Scientist: How does the starting minibinder sit on its target, a DUF3108 domain-containing protein from Gammaproteobacteria?

Target: MIPDFSARYIFETDQFDFEGIRQLKTFADKRVFSFEDKARLIKAEFYSEFIDADEIKSLSYNANFRFTFFRRFTNFNFDWETKKLISTGQYDWQATLMESPVYDPLNVQVELRKRLMLGETEFSLVLPEIKTGELVENTYAIKGETIFTLEGKEYPCVILERVRTQDNRITTYTMAKDLNYLILKVTDNDPDGDIALTIKQLLSFG

Starting design: SYTDGFSDTEKKLLDYQISLPDVDEDEEERGVDLILNHHEEHPKFSSLTQAEVYRVVSNFTDYLFDLGLKMWQ

Co-folded model of the target and the binder:
Amino acid sequence: MIPDFSARYIFETDQFDFEGIRQLKTFADKRVFSFEDKARLIKAEFYSEFIDADEIKSLSYNANFRFTFFRRFTNFNFDWETKKLISTGQYDWQATLMESPVYDPLNVQVELRKRLMLGETEFSLVLPEIKTGELVENTYAIKGETIFTLEGKEYPCVILERVRTQDNRITTYTMAKDLNYLILKVTDNDPDGDIALTIKQLLSFG
Amino acid sequence: SYTDGFSDTEKKLLDYQISLPDVDEDEEERGVDLILNHHEEHPKFSSLTQAEVYRVVSNFTDYLFDLGLKMWQ
């Protein structure tokens, strides 16, 4: 099982930067993976609730965001008994769930770590498109290795790349082998502008 | 960049909004009214209508939200 953790990350865009805490917590009947920012102007709270057994079973996903006076949110509810995935908020839709796992934007990152721990070097995972609900296959492959320095310590990392055949978006994950493939950096090369998420401080692990 | 199509005045409006101090959630509607109703008295933004101010800040909020959602996928 992927260990719990808490860490401070910085989210960088062309426009500005903000910091937050990414946290994986285990409760009696579920796990919660979250991001909460520390900035005063921008309030961002993202949560994933899921069952983490042999397979991840998504339960809910919540994204809440505020810039100055404007708020946006989106919520997924995964109902595996009725096979319905329902999105409300900024993007209203519903989709039919498959027999195989469907991930949310946060718990997919736990699945990446699980697959790498099993020795997989290429795999595909299904997520809904946030705006439409279309269930889309995303392909991930190891493209290289690097060293990432965190708090003066060097971590050997794999570089995992996500590609989608439908657009030019490439997402790259730098994942530490010695931390059960904890994601230390994410970069996204998008025609609309580069964004990056980078670990600054590991607060707890295990 | 998302802001490439914005006028210099619109870019300065976004920079000003980013520089604003935190407001209480209970005061959020009043803060919007303050900015929207008094922007034409501000030397940097007086050429924008109230609707243009609302649209620029609202659209930028959508853009930032979409960026956040992209990074988490």
């Amino acid at each position: 099982m992927i260990p719990d953790f808490s860490a401070r990350y910085i989210f960088e865009t062309d426009q500005f930067d903000f910091e937050g805490i990414r946290q994986l917590k285990t409760f009696a009947d579920k796990r919660v993976f979250s991001f909460e920012d520390k900035a005063r102007l921008i309030k961002a709270e993202f949560y994933s609730e899921f069952i983490d057994a042999d397979e991840i079973k998504s339960l809910s996903y919540n994204a809440n965001f505020r810039f100055t006076f404007f708020r946006r949110f989106t919520n997924f509810n995964f109902d595996w008994e009725t096979k319905k995935l329902i999105s409300t908020g900024q993007y209203d839709w519903q989709a039919t769930l498959m027999e195989s796992p469907v991930y949310d934007p946060l718990n997919v990152q736990v699945e990446l770590r699980k697959r790498l721990m099993l020795g997989e070097t290429e795999f595909s995972l299904v997520l809904p498109e946030i705006k439409t609900g279309e269930l889309v296959e995303n392909t991930y492959a190891i493209k290289g290795e690097t060293i990432f320095t965190l708090e003066g310590k060097e971590y050997p990392c794999v570089i995992l790349e996500r590609v989608r055949t439908q657009d030019n978006r490439i997402t790259t994950y730098t994942m530490a082998k010695d931390l059960n493939y904890l994601i230390l950096k994410v970069t996204d090369n998008d025609p609309d502008g580069d964004i990056a998420l980078t670990i600054k401080q590991l607060l707890s692990f295990g | 960049s998302y802001t490439d199509g914005f006028s210099d005045t619109e870019k300065k409006l976004l920079d000003y909004q980013i520089s604003l101090p935190d407001v209480d959630e209970d005061e959020e509607e009043r803060g919007v009214d303050l900015i929207l109703n008094h922007h034409e008295e501000h030397p940097k933004f007086s050429s924008l209508t109230q609707a243009e101010v609302y649209r620029v800040v609202s659209n930028f909020t959508d853009y930032l939200f979409d960026l956040g959602l992209k990074m988490w996928q």

Colleague: All structures and binding outcomes here are computed, not measured. The binder's third helix makes most of the contact. Its F60, T61 and L64 lie against target phenylalanines, including F67, while its M71 and W72 reach hydrophobic residues on the target's strands. Binder D62 and D66 form salt bridges with target R72 and K131.

Scientist: If F60E goes into the binder, is the complex more or less stable?

Colleague: Less stable, by prediction. Binder F60, in helix 3, rests against target Q15, F16 and F67. The mutant cannot be placed reliably, but a carboxylate probably suits that largely aromatic patch poorly.

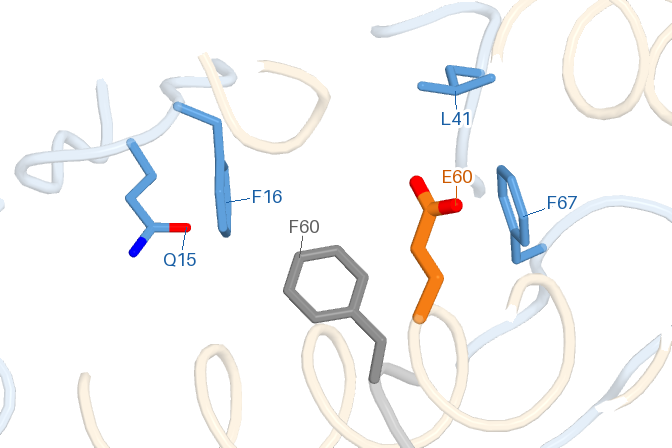
F60E beside target Q15, F16 and F67, with the old side chain gray, the new one orange and target residues blue. Here and below, any dashes link polar atoms that lie close in one sampled model; the discussion ignores those that don't recur across predictions.

Scientist: In what direction, if any, do E25Q and Y54R together move binding?

Colleague: Downward, as modelled. Binder E25 in helix 2 pairs with target R71, and binder Y54 in helix 3 touches target F70. Disturbing either could hurt, but the mutant's pose is uncertain and neither change is isolated.

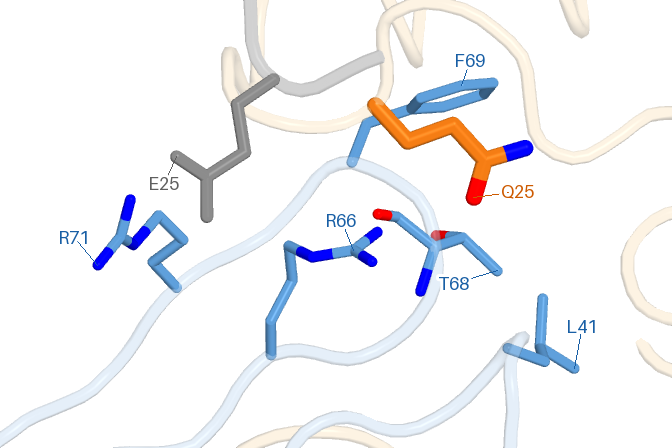
E25Q overlaid on the earlier pose, near target T68, F69 and R71.

Scientist: Does binding get worse or better with E28M?

Colleague: Most likely neither, the predictions say. Binder E28 in helix 2 only grazes target F69, whereas methionine lies against target R40 and L41. These contacts bring no clear benefit, so the starting design remains the current lead.

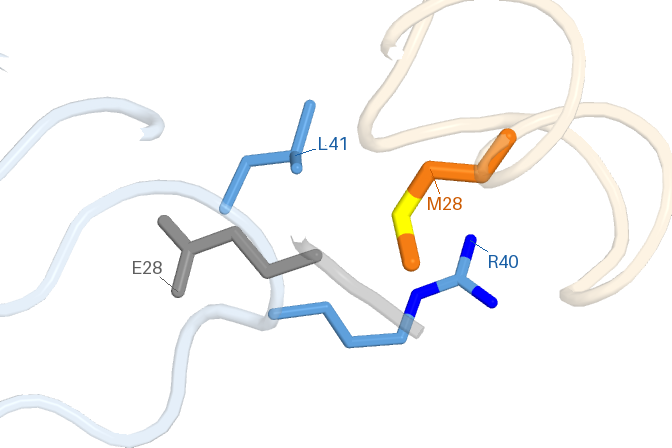
E28M near target R40 and L41, with the old binder overlaid on the new pose.

Scientist: Would K70R make the complex more or less stable?

Colleague: About equally stable, as computed. Binder K70 in helix 3 forms a salt bridge with target D190. Arginine pairs with target D188 instead and adds backbone hydrogen bonds, but its charge sits near target R169, which may cancel the gain. Lysine stays.

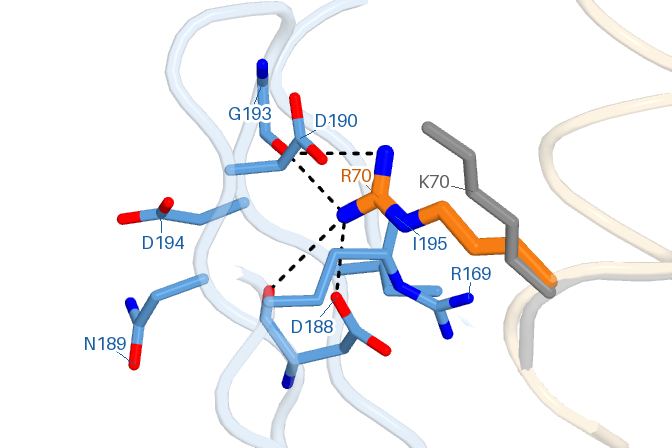
K70R among target R169, D188 and D190.

Scientist: Which way does binding move with Y63M plus F65Y?

Colleague: Downward, by prediction, with no dependable pose. In helix 3, binder Y63 hardly reaches the target, while binder F65 nestles among target A63, F65, R72, F73, T74 and Q90. Burying a hydroxyl there could be costly, though the two changes cannot be separated.

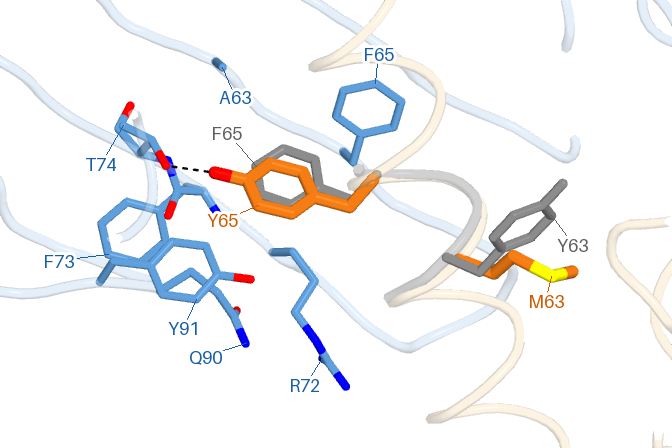
F65Y and Y63M, with target F65, R72, T74 and Q90.

Scientist: Is binding worse or better with Q17V?

Colleague: Better, as modelled, and this mutant becomes the current lead. Both side chains touch target F67 from helix 1, so the contacts alone don't explain it. Nonpolar valine may suit that ring better than an amide does.

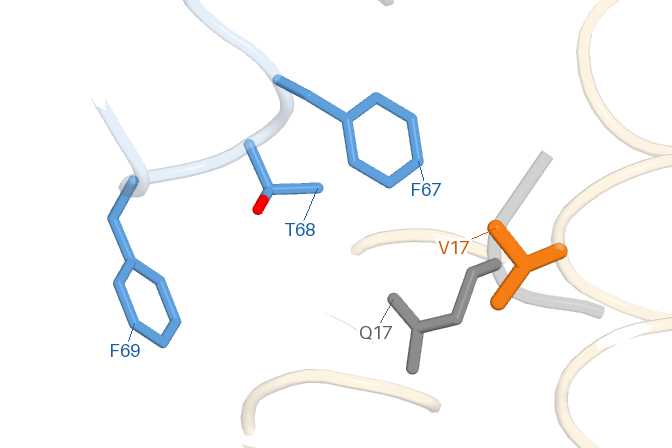
Q17V beside target F67, T68 and F69.

Scientist: With L14F and M71Y added, is the complex more or less stable?

Colleague: More stable, by prediction, and both carry forward. Binder position 14 in helix 1 has no consistent target contact before or after. At binder position 71, tyrosine keeps methionine's contacts with target F11 and I195, trades target L197 for D188, and hydrogen-bonds to target D190. A ring with a polar tip plausibly fits this mixed surface, but neither change can take sole credit.

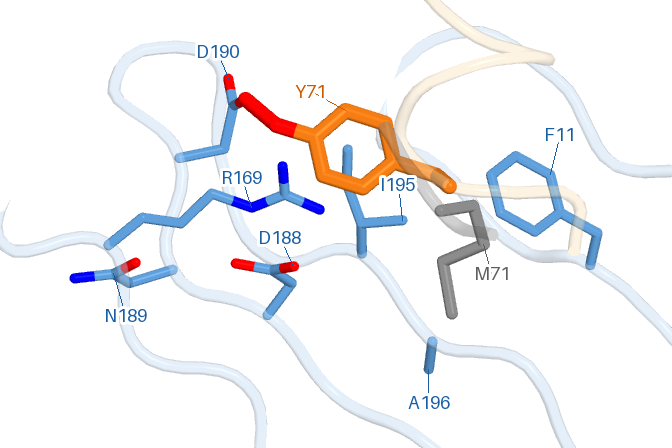
M71Y among target F11, D188, D190 and I195.

Scientist: In what direction does T61W move binding?

Colleague: Downward, as computed. Binder T61, midway along helix 3, sits against target F67, F70 and R72. Tryptophan reaches target I42, F65 and R66 but leaves R72, and binder Y54 and V57 each lose an aromatic contact. Its bulk may disturb the surrounding fit.

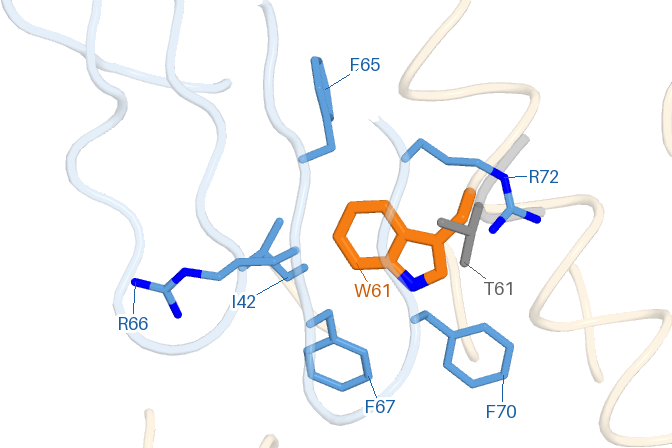
T61W among target I42, F65, F67 and F70.

Scientist: Does W72F make binding worse or better?

Colleague: Worse, the predictions suggest. In the current lead, binder W72 at the end of helix 3 touches target F11, F18, A44, F46 and F65. Phenylalanine keeps target F46 but otherwise shifts to F35, P105, L106 and L197. The smaller ring may fill this broad hydrophobic region less well.

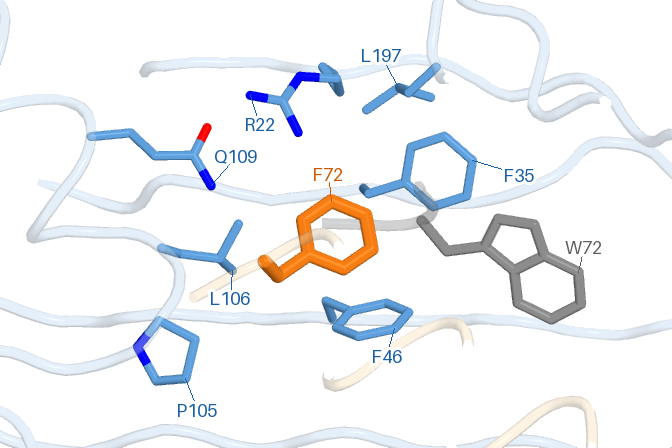
W72F near target F35, F46 and L106, with the old binder overlaid on the new pose.

Scientist: Would the complex be more or less stable with Q73K?

Colleague: Less stable, as modelled. The binder's terminal Q73 hydrogen-bonds to target Y61 and, through its backbone, to target R22 and Q109. Lysine loses those bonds and lies near target R162 and R164, where like charges probably repel.

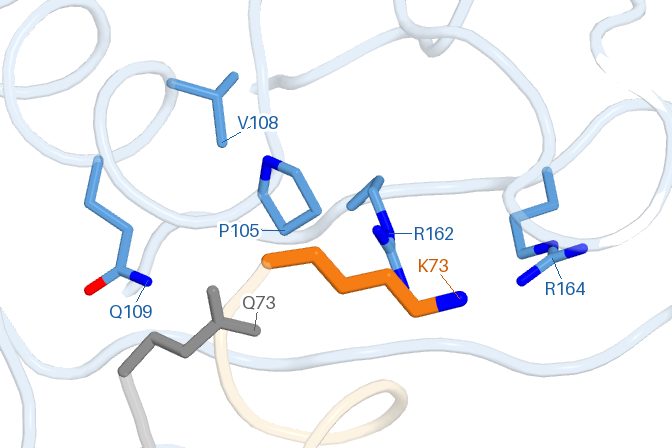
Q73K near target P105, R162 and R164, with the old binder overlaid on the new pose.

Scientist: Which way, if any, does F65I shift binding?

Colleague: Downward, by prediction. Isoleucine touches the same target residues as binder F65 does: F65, R72, F73, T74 and Q90. A flat ring may cover them better. The binder's second helix also loses contacts with target L41 and T68.

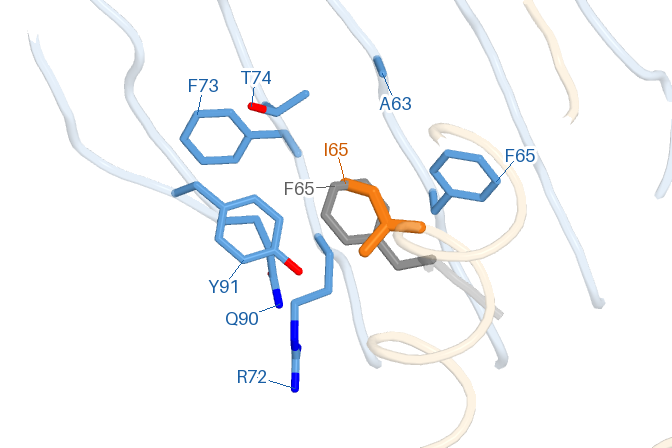
F65I among target F65, R72, F73 and T74.

Scientist: Does binding get worse or better with P21L?

Colleague: Far better, as computed, making this the current lead. Binder P21 in helix 1 touches target F16 and I42, and leucine only F16, so local contacts don't explain so large a gain. Replacing proline may relax the helix and help its neighbours settle: binder E25 gains a hydrogen bond to the backbone of target R40, and binder E29 now meets target L41.

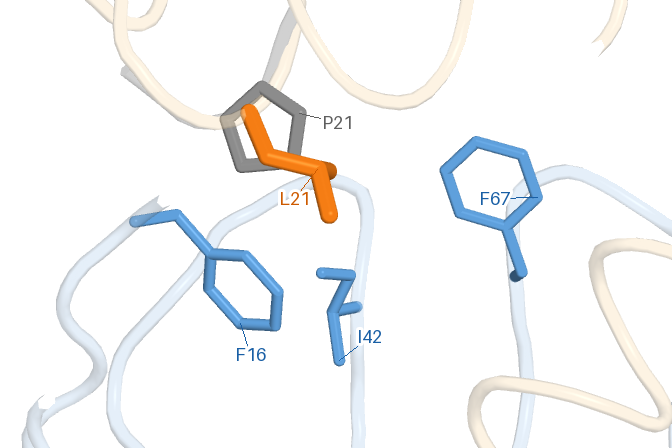
P21L beside target F16, I42 and F67.

Scientist: If E25W goes in, is the complex more or less stable?

Colleague: Less stable, by prediction. Binder E25 now holds target R40 through both a salt bridge and that hydrogen bond. Tryptophan merely leans on the arginine, and binder D26 loses its own bridge to it. An acidic side chain seems to suit this spot.

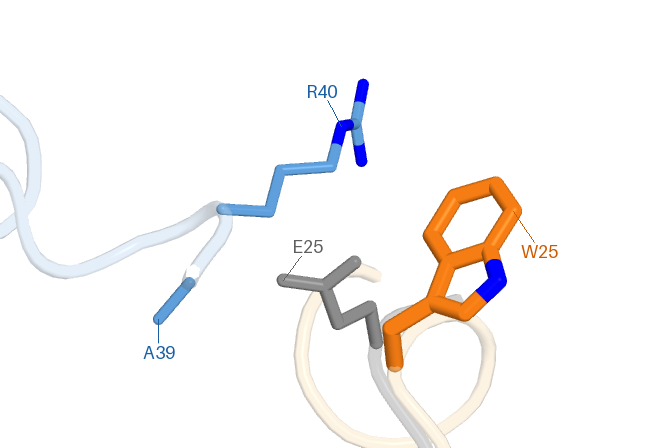
E25W beside target A39 and R40.

Scientist: In what direction does V32M move binding?

Colleague: Upward, as modelled, and the change is kept. Binder V32 in helix 2 touches only target L41. Methionine also reaches target F67 and T68, so its longer, flexible chain probably extends the hydrophobic packing.

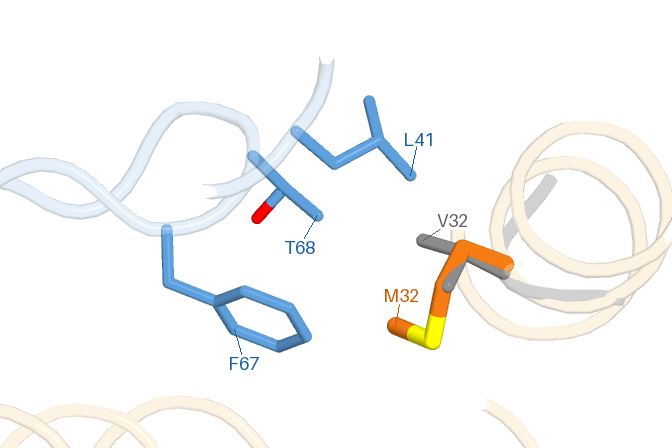
V32M beside target L41, F67 and T68.

Scientist: Is binding worse or better with T61M?

Colleague: Worse, the predictions indicate. Both side chains touch target F65, F67, F70 and R72, but binder V17 loses target F67 and binder M32 loses target T68. As with tryptophan, a larger residue here may unsettle packing elsewhere.

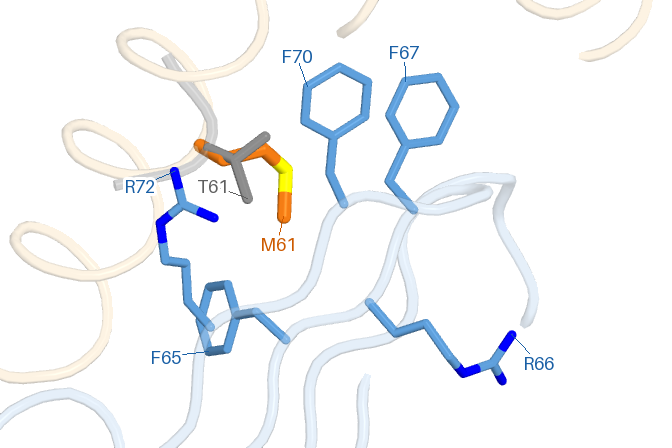
T61M among target F65, F67, F70 and R72.

Scientist: Which design ranks best overall?

Colleague: The one carrying L14F, Q17V, P21L, V32M and M71Y. It is predicted to bind far better than the start, with a confidently modelled interface.

Its sequence: SYTDGFSDTEKKLFDYVISLLDVDEDEEERGMDLILNHHEEHPKFSSLTQAEVYRVVSNFTDYLFDLGLKYWQ

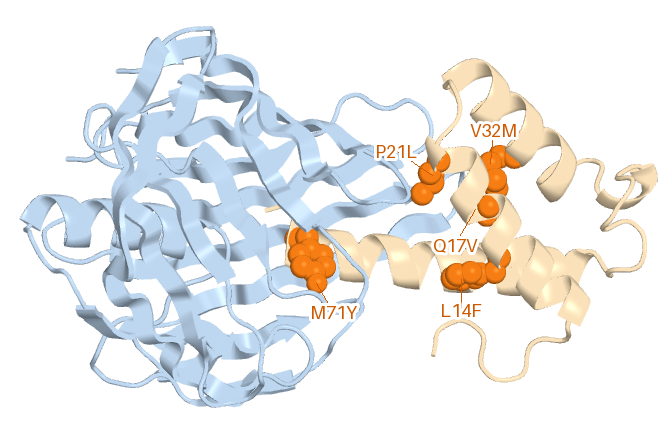
The whole final complex, with the target pale blue, the binder pale orange and side chains that differ from the start as orange spheres.

Scientist: So what does this target want from a binder?

Colleague: The predictions favor nonpolar coverage of target F16, L41 and F67, supplied by binder V17, L21 and M32, with leucine in place of proline giving the largest gain. Helix 3 carries the core, where they favor phenylalanine at binder positions 60 and 65, compact threonine at 61 and tryptophan at 72. Binder Y71 appears to suit the polar edge by target D190, though its support comes only alongside L14F.

Around that core, they favor an acid at binder position 25, facing target R40, and a neutral hydrogen-bonding glutamine at binder position 73. On the binder, they argue against negative charge at 60, extra bulk at 61, smaller side chains at 65 or 72, loss of the acid at 25, and positive charge at 73.